Engineer: The site on the bacterial toxin RelE is crowded with arginine and lysine, with greasy and aromatic side chains lying among them. How does a 68-residue minibinder meet all that charge and still cover the nonpolar surface?

The target is: MLPYQIDPSTGTSYNCLMRIIAKRVLREFWEHHPDAEQPLQTWYKTTELAQWGTPADVKSDYRHASILPNNRVCFNIAGNKYWLIVKIEYTFRIVYIRFVGTHAEYDAIDAATI

The starting binder is: QTVLELFRAFIADPIDERGVNDLLTRVERMSKADKKAFLAYAKRTREILGDEDIDVVISFTEEAIAAQ

Analyst: It begins with a mixture of acids and hydrophobes. On helix 4, binder Glu52 and Asp53 face target Lys23, Arg24 and Arg27, while Val56, Ser59, Phe60 and Glu63 gather around target Arg19. Helix 2 lies across target Lys87, Ile94 and Tyr96. Every structure and every effect of an edit here is computed, not measured. Each round is compared with the template, the best design so far.

Engineer: Is predicted binding gained or reduced with L6K, E28Q and F60V?

Analyst: Gained, by a lot, and this becomes the template. Binder Lys6, like the leucine, has no lasting contact. On helix 2, Gln28 rests against target Phe92, which the glutamate only grazed, and binder Asn21 and Leu24 now reach that ring too. Val60 keeps the phenylalanine's contacts with target Arg19 and Phe92. Less bulk may let the helices settle around the ring, though this round cannot separate the edits.

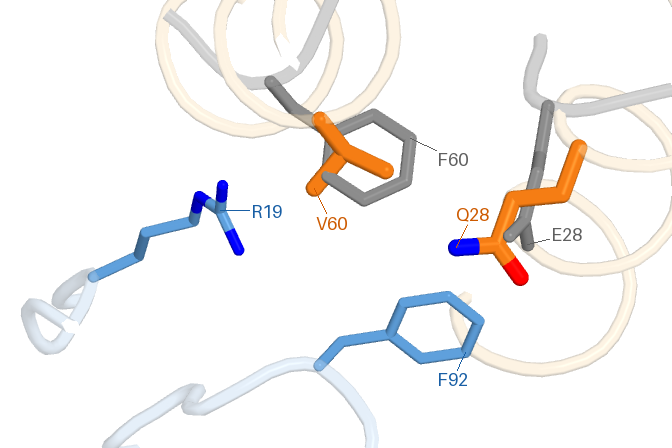
F60V and E28Q beside target Arg19 and Phe92, with old side chains gray, new ones orange and target residues blue. Only one of the repeated predictions is pictured each time, with dashes for its possible hydrogen bonds; the text goes by what most predictions agree on, which may be fewer bonds.

Engineer: Where does E63D stand relative to the template?

Analyst: Behind it, in the prediction. Binder Glu63 forms salt bridges with target Arg19 and Arg93. Aspartate keeps Arg19 and touches target Asn15, but loses Arg93. Being one methylene shorter, it probably cannot span both arginines.

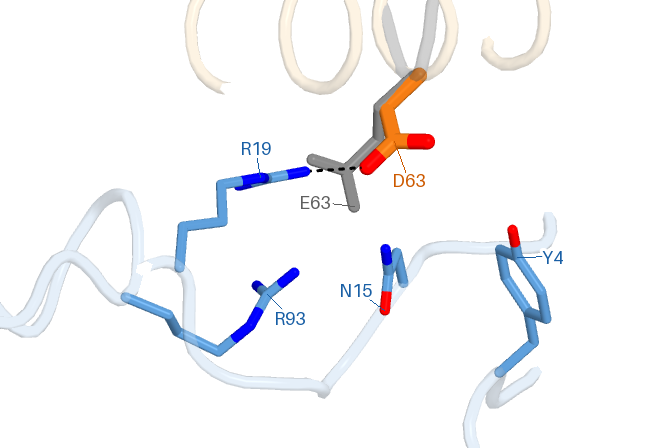
E63D with target Asn15, Arg19 and Arg93.

Engineer: Is the variant with L24K and Q28F predicted to bind less well?

Analyst: Yes, far less well. Both helix 2 positions lean on target Phe92 in the template, and the variant finds no reliable placement. A charge against that ring or a bulky neighbor beside it could be responsible.

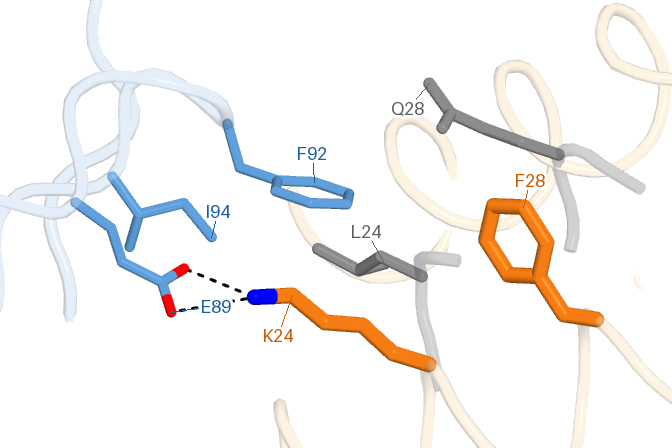
L24K and Q28F near target Glu89, Phe92 and Ile94.

Engineer: Does V60F gain or lose predicted binding?

Analyst: It loses a great deal. The restored phenylalanine still touches target Arg19 and Phe92, but binder Gln28 comes off Phe92 and Val56 off target Ile94. The ring seems to prop its neighbors away. This reversal also shows that valine matters to the first round's predicted gain.

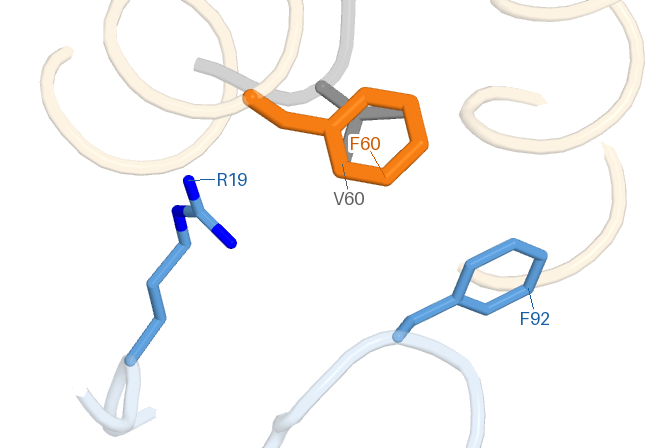
V60F beside target Arg19 and Phe92.

Engineer: Where do the predictions put E17D?

Analyst: Ahead, so it joins the template. On helix 2, binder Glu17 pairs with target Lys87 and lies against Tyr96, but also against the like-charged Glu89. Aspartate keeps Lys87 and Tyr96, leaves Glu89 and adds a salt bridge to target Arg98. The shorter arm apparently puts the charge in better company.

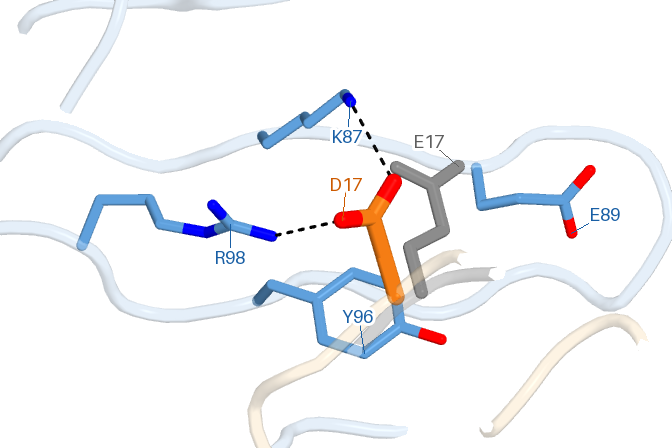
E17D among target Lys87, Glu89, Tyr96 and Arg98.

Engineer: Is S59V expected to bind less well than that template?

Analyst: Yes, much less well. Binder Ser59 sits against target Arg19 and hydrogen bonds to it. Valine has no hydroxyl and hardly reaches the arginine, so a small polar group seems valuable here. New hydrogen bonds from binder Asn21 to target Glu89 and Tyr96 do not compensate.

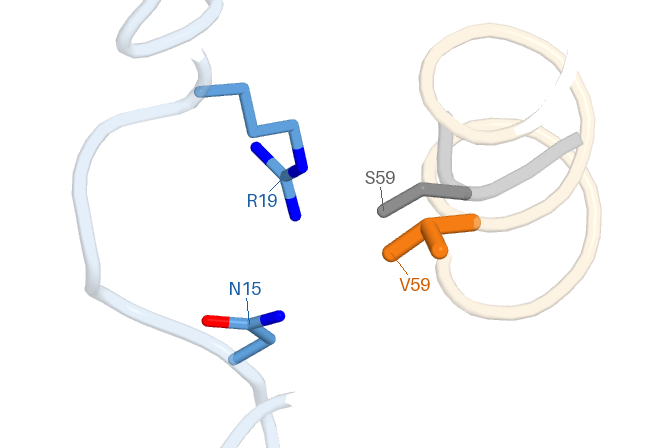
S59V with target Asn15 and Arg19.

Engineer: Is binding gained or reduced with V56Y?

Analyst: Sharply reduced, by prediction. Binder Val56 nestles among target Arg19, Ile21 and Ile94, and with tyrosine no dependable complex emerges. That hollow is probably too tight for an aromatic ring.

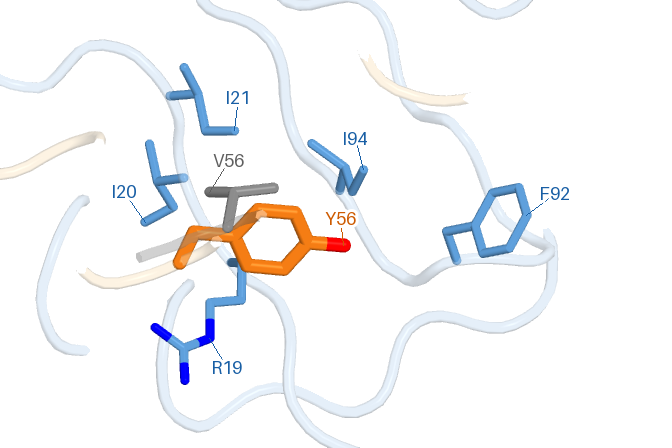
V56Y among target Arg19, Ile21, Phe92 and Ile94.

Engineer: How does V20W compare with the template?

Analyst: It is predicted to fall far behind. Binder Val20, on helix 2, touches target Tyr96. Tryptophan keeps that and reaches target Ile21, while binder Phe10 loses hold of the same isoleucine. The indole may crowd the interface, although the contacts alone do not explain so large a drop.

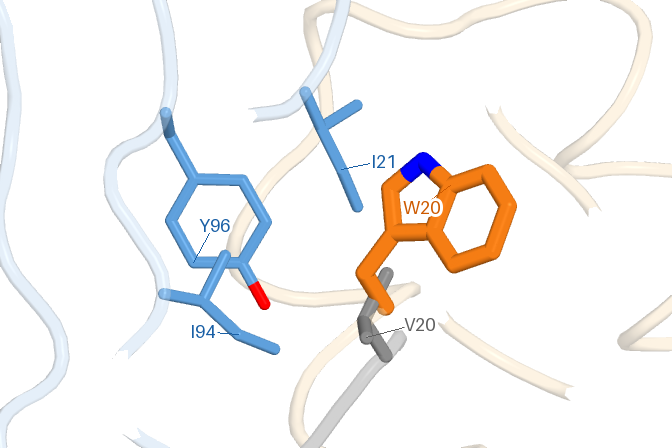
V20W near target Ile21, Ile94 and Tyr96.

Engineer: Do I15T, D17H and V60I together bind less well?

Analyst: Yes, far less well in the prediction. In the binder's loop, Thr15 keeps the backbone hydrogen bond to target Arg98. His17 touches target Lys87 and Arg98 but forms no salt bridges. Ile60 trades target Phe92 for Ile94, which binder Val56 loses. Either the missing charge or the extra bulk could be costly.

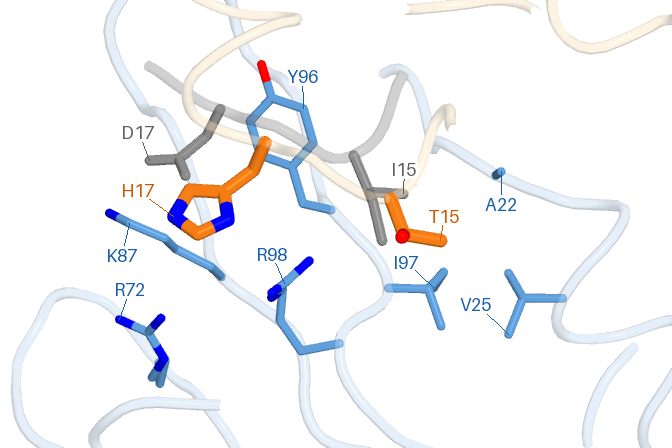
D17H and I15T with target Lys87, Tyr96 and Arg98.

Engineer: Is predicted binding gained or reduced with F10Y and D17S?

Analyst: Greatly reduced. On helix 1, binder Tyr10 meets target Ile21 just as phenylalanine does. Ser17 hydrogen bonds to target Lys87, but the salt bridges to Lys87 and Arg98 vanish. That is the likelier cause, though the tyrosine is not tested alone.

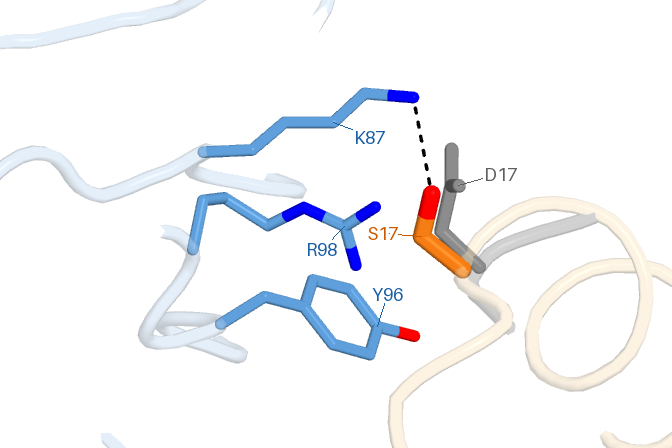
D17S beside target Lys87, Tyr96 and Arg98.

Engineer: Where does the pair V20K and V56D stand?

Analyst: Far behind, with no trustworthy binding mode predicted. In the template these valines cover target Tyr96, Ile21 and Ile94. Burying a charge on such surfaces means stripping away its water, which may outweigh any attraction between Asp56 and target Arg19.

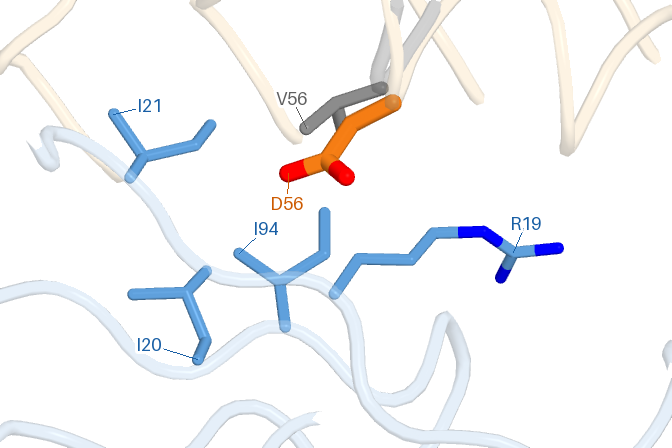
V56D laid onto the earlier design's pose, near target Arg19, Ile21 and Ile94.

Engineer: Should P14F, N21H and E63Q bind less well than the template?

Analyst: Yes, far less well is the prediction, and the binder's position is left uncertain. The edits replace a rigid loop proline that touches target Ile21, an asparagine that skims target Glu89 and Phe92, and the acid that pairs with target Arg19 and Arg93. Losing that charge is a plausible contributor, but the blame cannot be divided.

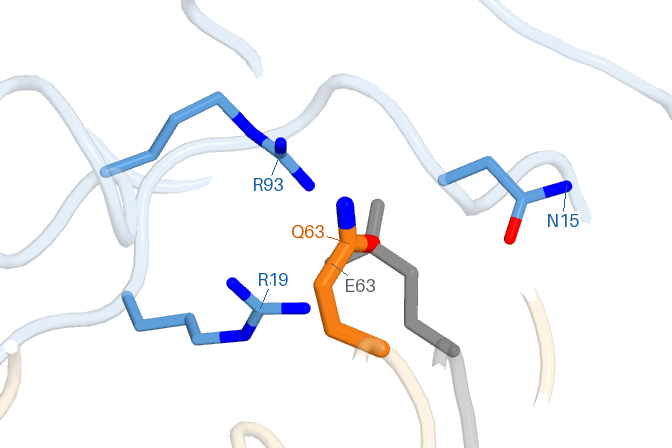
E63Q laid onto the earlier design's pose, with target Asn15, Arg19 and Arg93.

Engineer: Do D17M and S59D gain or lose binding?

Analyst: The predicted loss is large. Binder Met17 lies along target Lys87, Tyr96 and Arg98 with no charge to offer. Asp59 swaps serine's hydrogen bond for a salt bridge to target Arg19, while binder Val56 slips off target Ile94. The new ion pair does not rescue the design, and its own worth stays unknown.

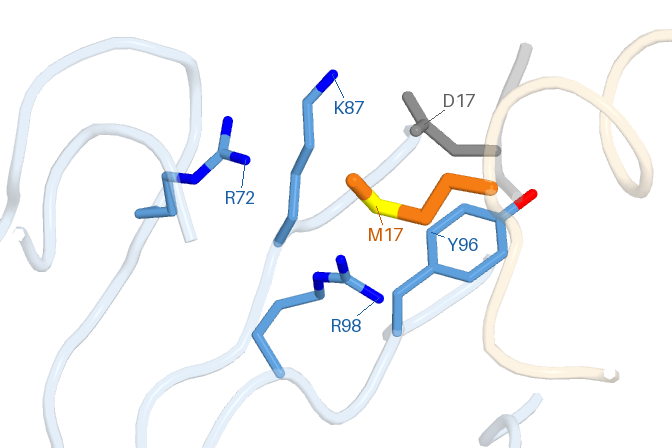
D17M among target Lys87, Tyr96 and Arg98.

Engineer: Where do F10Y, D17A and V60I leave the design?

Analyst: Far behind the template, as modelled. Binder Tyr10 still meets target Ile21, but Ala17 retains only target Tyr96, and Ile60 only target Arg19. Binder Val56 again loses target Ile94, and Glu63 loses target Arg93. Both helices seem to give up useful contacts at once.

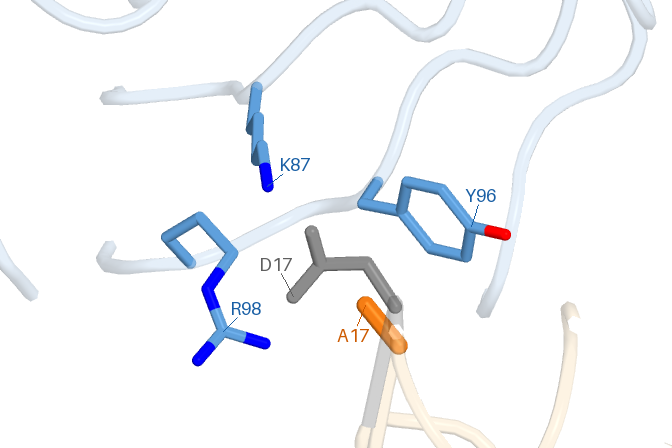
D17A with target Lys87, Tyr96 and Arg98.

Engineer: Is the variant with I15E and N21S expected to bind less well?

Analyst: No, better, and both edits enter the template. Binder Glu15 keeps the loop's backbone hydrogen bond to target Arg98 and adds a salt bridge to target Arg24. Ser21, like the asparagine, only brushes target Glu89 and Phe92. The new charge pair is the likelier source, though it is not isolated. Binder Phe10 leaves target Ile21, so that contact looks dispensable.

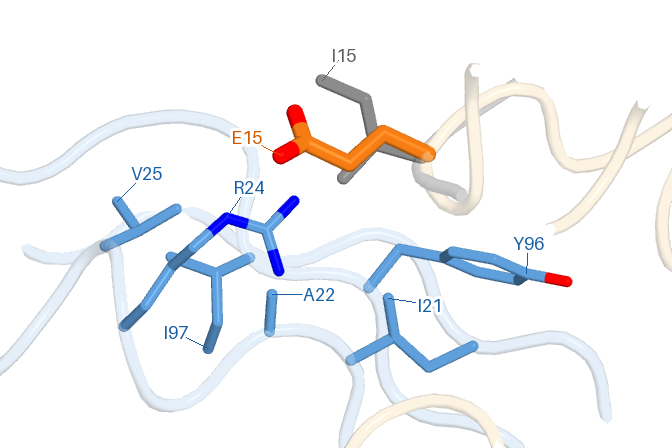
I15E near target Ile21, Ala22 and Arg24.

Engineer: Is predicted binding gained or reduced with D17Q?

Analyst: Reduced. Binder Gln17 stays against target Tyr96 and hydrogen bonds to Lys87, but the salt bridges go, as does the backbone bond from binder Glu15 to target Arg98. This single edit supports the reading that position 17 needs a charge, beyond mere polarity.

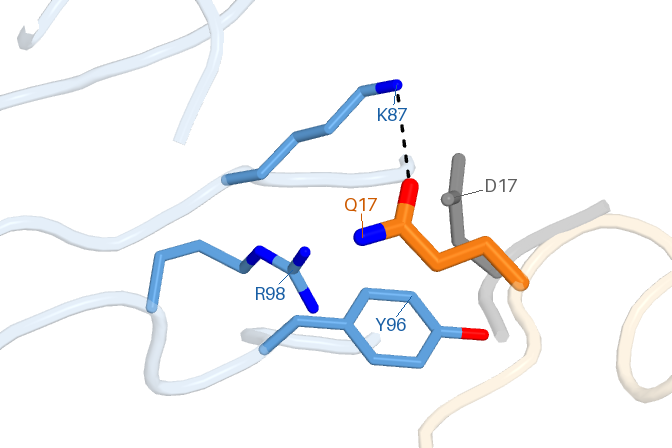
D17Q beside target Lys87, Tyr96 and Arg98.

Engineer: How do D53E and S59I rank against the template?

Analyst: Far behind, and the prediction settles on no clear arrangement. The template's Asp53 pairs with target Arg24, and its Ser59 bonds to target Arg19. Isoleucine removes the hydroxyl as valine does, which may be enough, so the longer acid cannot be judged separately.

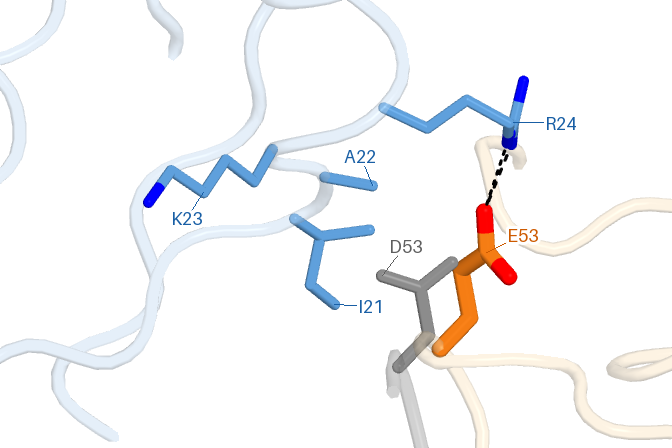
D53E near target Ala22, Lys23 and Arg24.

Engineer: Are S21M and D53S predicted to bind less well?

Analyst: Yes, much less well. Binder Met21 makes fuller contact with target Glu89 and Phe92, but Ser53 loses the salt bridge to target Arg24 and only skirts that stretch. The missing acid probably outweighs the added packing, unless methionine is itself unwelcome.

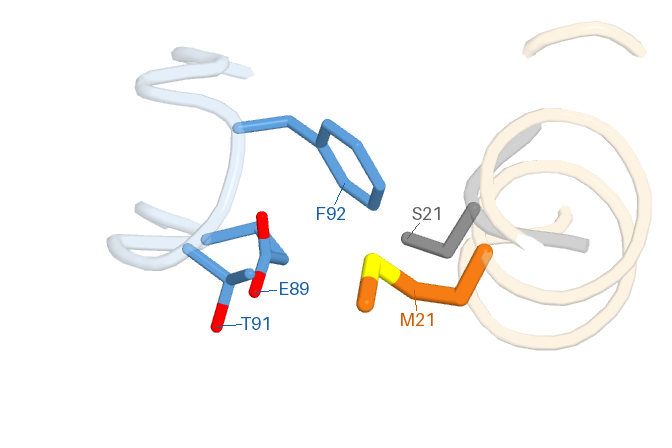
S21M beside target Glu89, Thr91 and Phe92.

Engineer: Is binding gained or reduced with V20T, S59N and V60F?

Analyst: Reduced in the prediction, though less steeply than in the earlier round with V60F alone. Binder Thr20 only grazes target Ile94 and Tyr96, and Asn59 has no steady partner. With Phe60, binder Gln28 again leaves target Phe92 and Val56 leaves target Ile94. The contacts do not explain why the drop is milder.

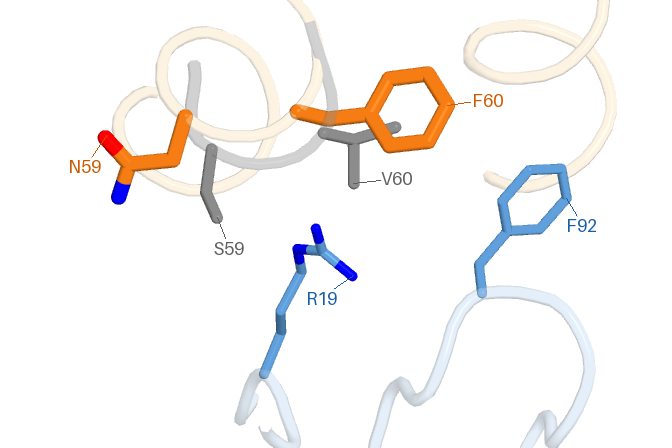
V60F and S59N with target Arg19 and Phe92.

Engineer: Which design comes out best overall?

Analyst: The one carrying L6K, I15E, E17D, N21S, E28Q and F60V. It is predicted to bind far better than the start, with a confidently modelled interface.

Its sequence is: QTVLEKFRAFIADPEDDRGVSDLLTRVQRMSKADKKAFLAYAKRTREILGDEDIDVVISVTEEAIAAQ

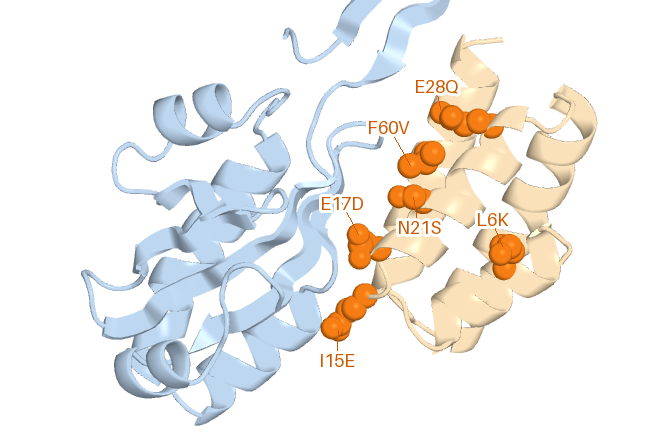
The whole final complex, with the target pale blue, the binder pale orange and side chains that differ from the start as orange spheres.

Engineer: What does this target want from a binder?

Analyst: The predictions favor acids of the right length around a compact nonpolar center. Binder position 17 does best as aspartate, between target Lys87 and Arg98, and position 63 as glutamate, reaching target Arg19 and Arg93. Binder Asp53 and Glu15 pair with target Arg24, though their support comes from combined edits, and the untested Glu52 pairs with target Arg27. Position 59 favors serine, with its hydroxyl on target Arg19.

In the center, valines suit binder positions 20, 56 and 60, covering target Tyr96, Ile21, Ile94 and Phe92, while binder Leu24 and Gln28 rest against Phe92. The predictions argue against aromatic rings in place of those valines, charges on the nonpolar patch, a hydrophobe at position 59, and neutral replacements for the acids at the target's basic rim.